Designing an antibody Fv against an acyl carrier protein

The target is an acyl carrier protein from Streptomycetaceae.

Target sequence: MTDTDHEALIRLVCQVVRLMAPQQPRAVRPADRLVGDLGFHSLALVEMSFTLEGLFSLDEMAMEDARRIVRVQDIADLVREAIEEGAGQMPSDDDLSDLAERYGTVWEPVS

Starting Fv: VH: EVQLVESGGGLVQPKGSLKLSCAASGFTLRHYYMNWVRQAPGKGLEWVARIREKSSSYVTYYADSVKDRFTISRDDSQSMLYLQMNNLKTEDTAMYYCVRQLFDYWGQGTSVTVSS VL: DIQMTQSPASLSASVGETVTITCRASGNAGIFLAWFQQKQGKSPQLLVYNSDDPVDGVPSRFSGSGSGTQYSLKINSLQPEDFGSYYCQHLSKSYATFGGGTKLEIK

All structures here are computed, and every effect on binding is a prediction drawn from the modelled interface, not a measurement.

The first mutant carries L:Y49F and L:V55F (H: and L: mark the binder's heavy and light chains, each numbered sequentially; target residues have no prefix). It is likely a poorer binder than the starting Fv, which remains the working design. The framework residue L:Y49 lies against S42, L43 and V46, and phenylalanine keeps only the first two. In CDR-L2, L:F55 loses valine's faint contact with L43, and L:D52 gives up its hydrogen bonds to S42. L:N50 and L:D53 reach S42 instead, apparently without compensating.

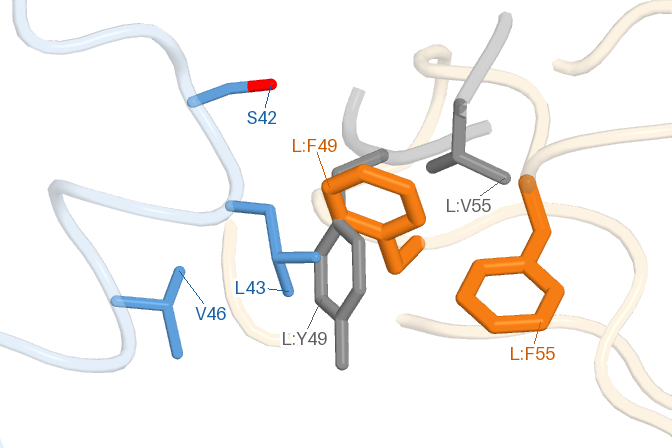
L:Y49F and L:V55F beside S42, L43 and V46, with old side chains gray, new ones orange and target residues blue. Throughout, dashed lines are the polar contacts of just the one model drawn; the text goes by what most predictions agree on, which may be fewer bonds.

The pair H:S56T and L:D52S appears, in the prediction, to compromise binding severely. The mutant cannot be placed reliably on the target, so only the old contacts offer clues. H:S56 in CDR-H2 merely grazes G54, whereas L:D52 hydrogen-bonds to both the backbone and side chain of S42. A shorter, uncharged serine may be unable to do the same.

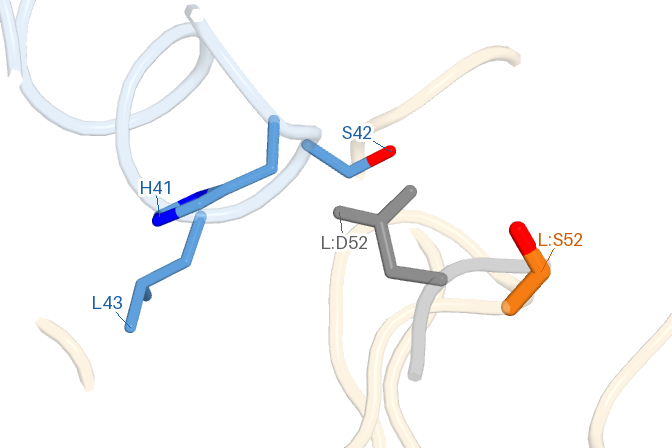
L:D52S near H41, S42 and L43, with the mutant laid onto the earlier design's pose.

The expected effect of H:L102R with L:Y49H is to weaken binding greatly. Again no trustworthy complex emerges. H:L102 in CDR-H3 normally rests on L43, E47 and F50, next to the surface covered by L:Y49. Although arginine could in principle pair with E47, both edits bring polar groups to a largely hydrophobic patch, where burying them is probably costly.

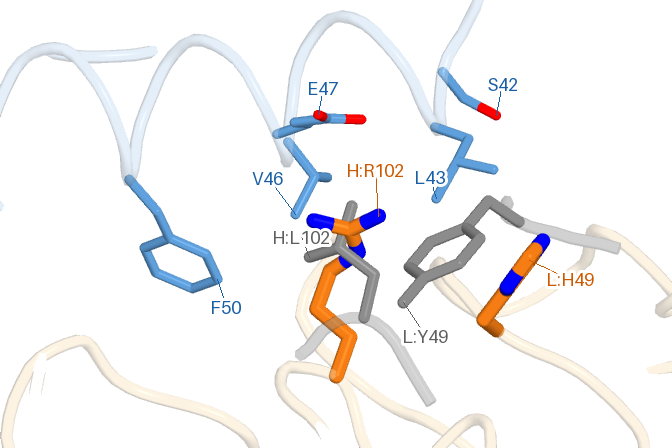
H:L102R and L:Y49H with S42, L43, V46, E47 and F50.

After L:N28Q and L:D52E, the binder is predicted to hold the target more loosely than the working design does. In CDR-L1, glutamine brushes M63 and E64, where asparagine had no lasting contact. Glutamate preserves the charge of L:D52 but loses its hold on S42, against which L:D53 now rests. This suggests that the hydrogen bonds depend on aspartate's exact reach.

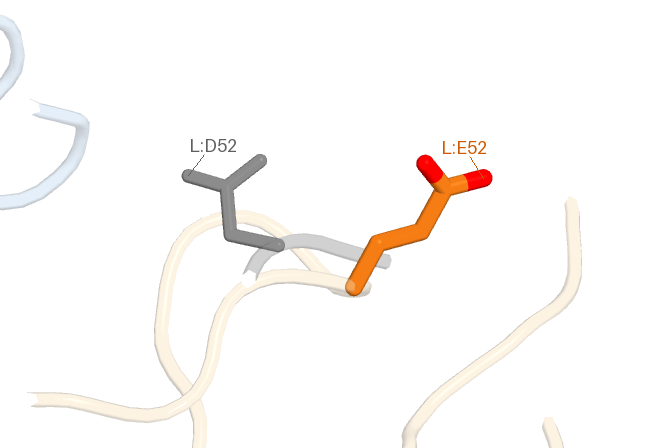
L:D52E, with the old binder laid onto the new pose and no target residue near enough to draw.

For the mutant carrying L:D53F and L:V55I, modelled association is favored over the working design. Isoleucine, one carbon larger than valine, turns a marginal touch on L43 into real packing. Neither aspartate nor phenylalanine at L:53 makes a persistent contact. The better fit to L43 is a plausible explanation, though the two edits cannot be separated. Both are carried into the new working design.

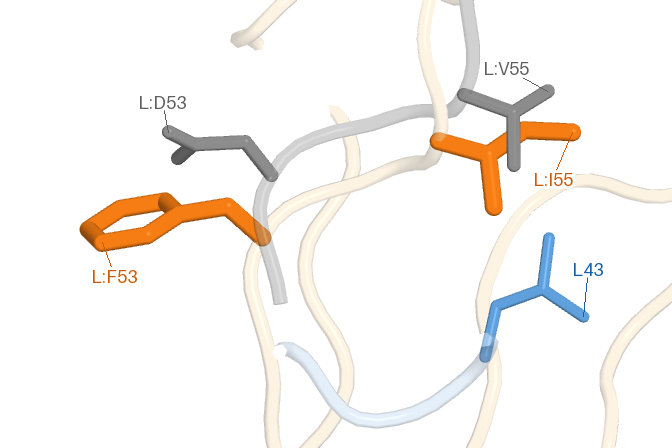
L:V55I and L:D53F, shown with L43.

Predicted binding under H:T28R and H:R52W is strongly impaired. The new arginine in CDR-H1 forms a salt bridge with E101, where threonine had no stable partner. In CDR-H2, however, tryptophan replaces the hydrogen bond from H:R52 to the F50 backbone with simple packing, and H:L102 slips off V46. An added salt bridge evidently does not guarantee a better interface.

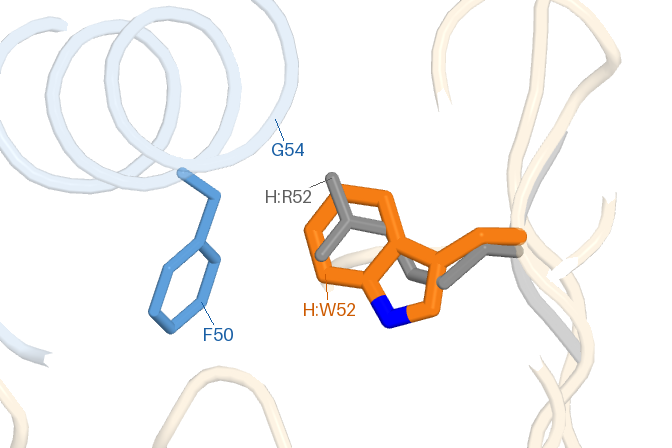
H:R52W beside F50 and G54.

Combining H:R52W with H:K54G gives what is likely a far poorer binder than the working design. Tryptophan again leans on F50 without the backbone hydrogen bond, and glycine removes a lysine that only skimmed D98. New contacts from H:H31 to D98 and L:N50 to S42 do not rescue it. Two large setbacks sharing H:R52W make that edit the main suspect.

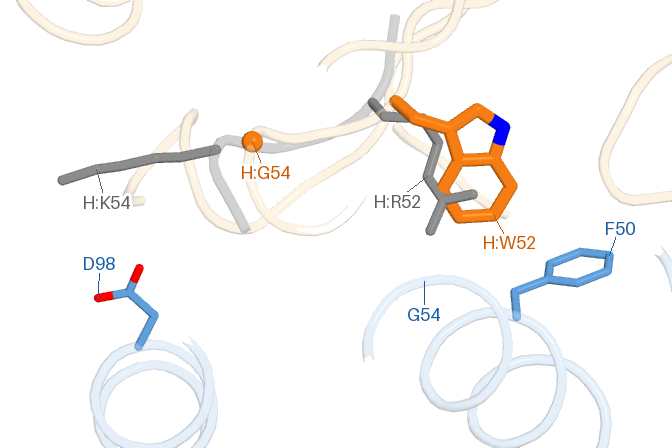
H:R52W and H:K54G with F50, G54 and D98.

In the computed complex, H:R52T with L:S94N appears to compromise binding. Threonine is probably too short to reach the F50 backbone, and asparagine in CDR-L3 loses serine's slight contact with E60. Elsewhere, L:F32 leaves F50 and H:H31 leaves E101. A small polar residue seems no substitute for the long hydrogen-bond donor at H:52.

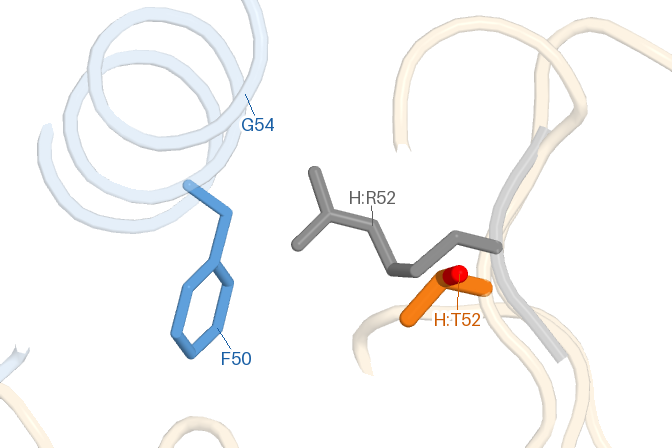
H:R52T near F50 and G54.

What L:F32V and L:Y49T are predicted to do to binding is weaken it sharply. The ring of L:F32 in CDR-L1 spans V46, S49, F50 and M63, but valine reaches only V46. Threonine at L:49 hardly meets S42 and L43. L:I31 also loses V46, and L:D52 its hydrogen bonds to S42. Small branched side chains apparently cannot cover the surface that the two rings did.

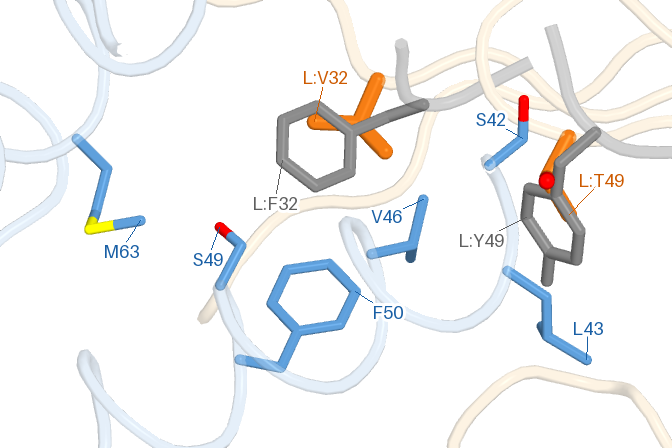
L:F32V and L:Y49T with S42, L43, V46, S49, F50 and M63.

With L:F32I and L:I55L, the binder is expected to grip less tightly than the working design. Isoleucine at L:32, like valine, retains only V46, while leucine at L:55 makes only glancing contact with L43. L:I31 comes away from L45 and V46, and L:D52 loses its bond to the S42 backbone. Both edits remain hydrophobic, so shape seems to matter as well as polarity.

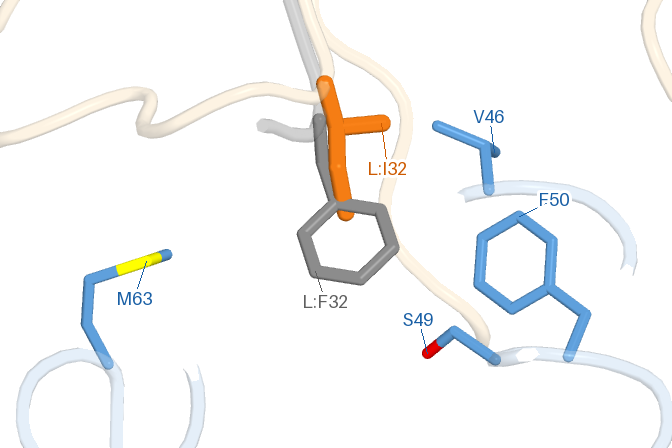
L:F32I beside V46, S49, F50 and M63.

For the mutant with L:I31T and L:S92D, computed association is heavily disfavored relative to the working design. Threonine abandons the packing of L:I31 on L45 and V46, and the neighboring contacts of L:F32, L:Y49 and H:L102 thin out. Aspartate in CDR-L3 still grazes F50 but no longer E60. Lost hydrophobic contact and repulsion from that glutamate could both contribute.

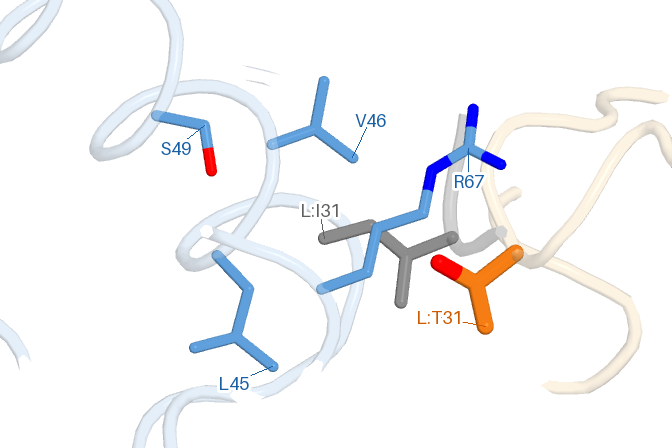
L:I31T with L45, V46, S49 and R67.

Under H:H31A and H:Q101M, predicted binding is improved. Alanine in CDR-H1 gives up histidine's contact with E101 but keeps the packing and backbone hydrogen bond to R102. In CDR-H3, methionine settles against E47 and R102, which glutamine scarcely reached; even charged residues have aliphatic stems to pack on. H:T28, H:R30 and H:Y32 gain contacts with E101, D98 and R102, respectively, perhaps because the loop sits closer, while L:F32 and L:K93 lose contacts with S49 and L58. The working design adopts both edits.

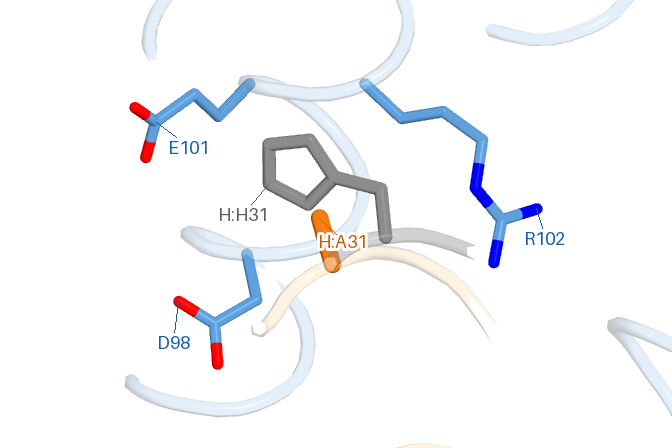
H:H31A beside D98, E101 and R102.

The mutant bearing H:Y33F and L:K93I is likely a better binder than the working design. In CDR-H1, the ring at H:33 stays on F50 without its hydroxyl. In CDR-L3, isoleucine trades lysine's contacts with F50 and E60 for packing on E53 and M63. H:R52 gains a salt bridge to E53 and L:F32 regains S49, which may outweigh the lost salt bridge from H:E53 to R102 and contact from H:S56 to G54. This mutant becomes the working design.

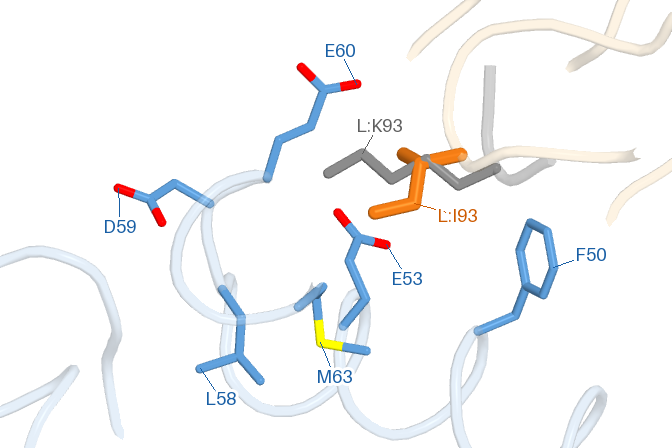
L:K93I among F50, E53, L58, D59, E60 and M63.

By prediction, H:F33Y together with L:L91R appears to damage binding badly. No dependable bound arrangement is found. Both original side chains press on F50, but tyrosine at H:33 was accommodated in earlier designs. The likelier cause is therefore the arginine in CDR-L3, which puts a long, charged side chain where leucine met an aromatic ring.

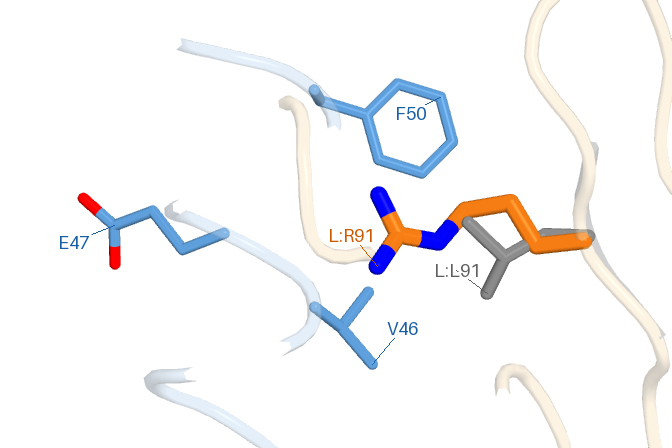
L:L91R near V46, E47 and F50, with the mutant laid onto the earlier design's pose.

The modelled effect of H:R52H and L:D52Y is to weaken binding greatly. Histidine keeps neither the hydrogen bond to the F50 backbone nor the salt bridge to E53, and tyrosine makes none of aspartate's contacts with S42. L:Y49 also leaves S42, and L:I93 shifts from M63 to F50. Two polar anchors disappear at once, so their shares of the loss are unknown.

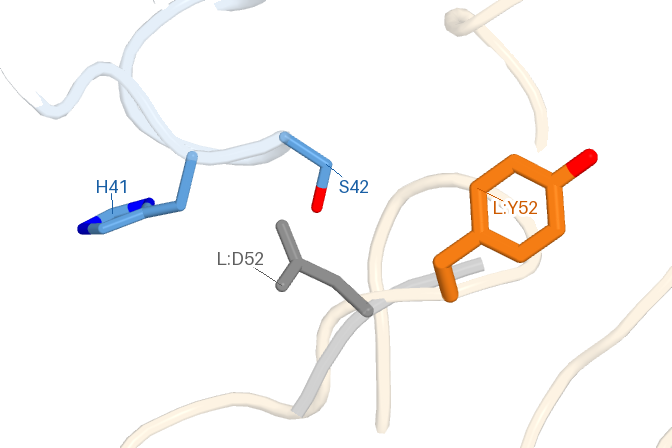
L:D52Y beside H41 and S42.

After H:L102V and L:L91Y, the binder is predicted to hold on far more loosely than the working design. Valine keeps L43, V46 and F50 but falls short of E47. Tyrosine loses the contact that L:L91 made with F50, while L:I31 and L:F32 both come off V46. The larger ring may not fit here and could displace CDR-L1, despite new CDR-L2 contacts with S42 and L43.

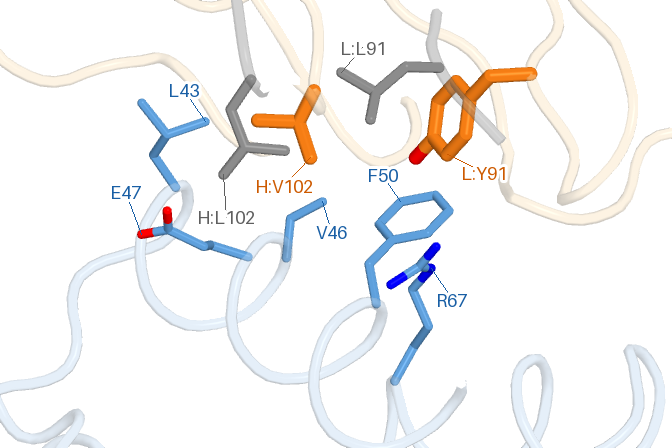
H:L102V and L:L91Y with L43, V46, E47, F50 and R67.

For the mutant carrying H:R30I and H:F33Y, predicted association is disfavored relative to the working design. H:R30 in CDR-H1 forms salt bridges with D98 and E101, whereas isoleucine only brushes D98. Tyrosine still packs on F50. H:K54 picks up a salt bridge to D98, but apparently cannot make up for the arginine, although the restored hydroxyl may also contribute.

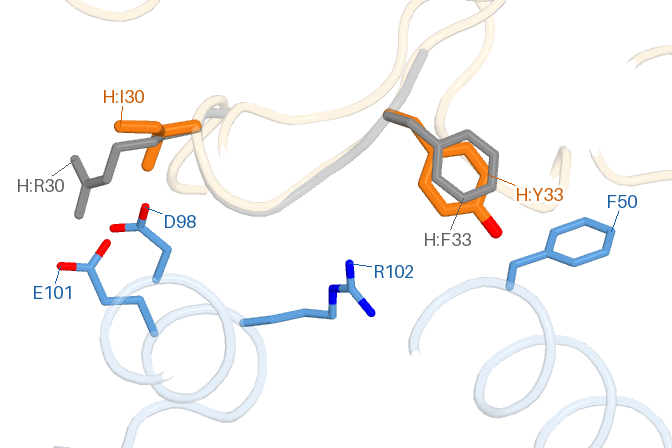
H:R30I and H:F33Y with F50, D98, E101 and R102.

The best design overall carries H:H31A, H:Y33F, H:Q101M, L:D53F, L:V55I and L:K93I. It is predicted to bind far better than the starting Fv, with a confidently modelled interface.

Final Fv: VH: EVQLVESGGGLVQPKGSLKLSCAASGFTLRAYFMNWVRQAPGKGLEWVARIREKSSSYVTYYADSVKDRFTISRDDSQSMLYLQMNNLKTEDTAMYYCVRMLFDYWGQGTSVTVSS VL: DIQMTQSPASLSASVGETVTITCRASGNAGIFLAWFQQKQGKSPQLLVYNSDFPIDGVPSRFSGSGSGTQYSLKINSLQPEDFGSYYCQHLSISYATFGGGTKLEIK

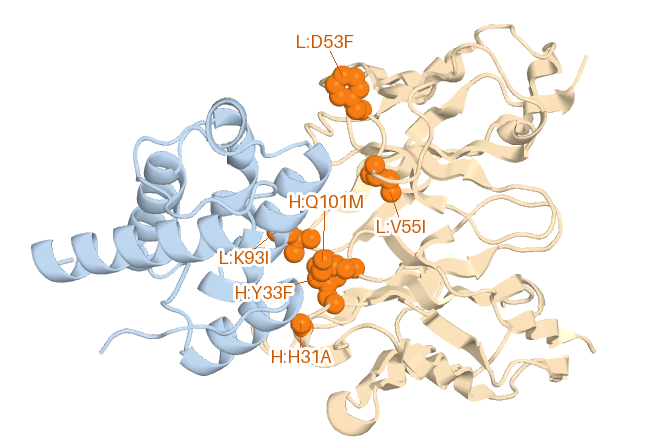
The final complex, with the target pale blue, the binder pale orange and side chains that differ from the start as orange spheres.

Because edits always came in pairs, the preferences at individual positions are inferences. The predictions favor closely fitted hydrophobic cover for the helical face bearing L43, L45, V46 and F50: aromatic rings at L:32, L:49 and H:33, leucines at H:102 and L:91, and isoleucine at L:31. Around this core, they favor aspartate at L:52 for S42, arginine at H:52 for the F50 backbone and E53, and arginine at H:30 for D98 and E101.

The predicted gains come at the margins, with alanine at H:31 and methionine at H:101 against R102, and isoleucine at L:93 against E53 and M63. Isoleucine at L:55 also accompanies a gain, though its contact with L43 is not prominent in the final complex. The predictions argue against putting charge into the hydrophobic core, shrinking the light-chain rings, enlarging L:L91, or replacing the three polar anchors, even with a residue as similar as glutamate is to aspartate.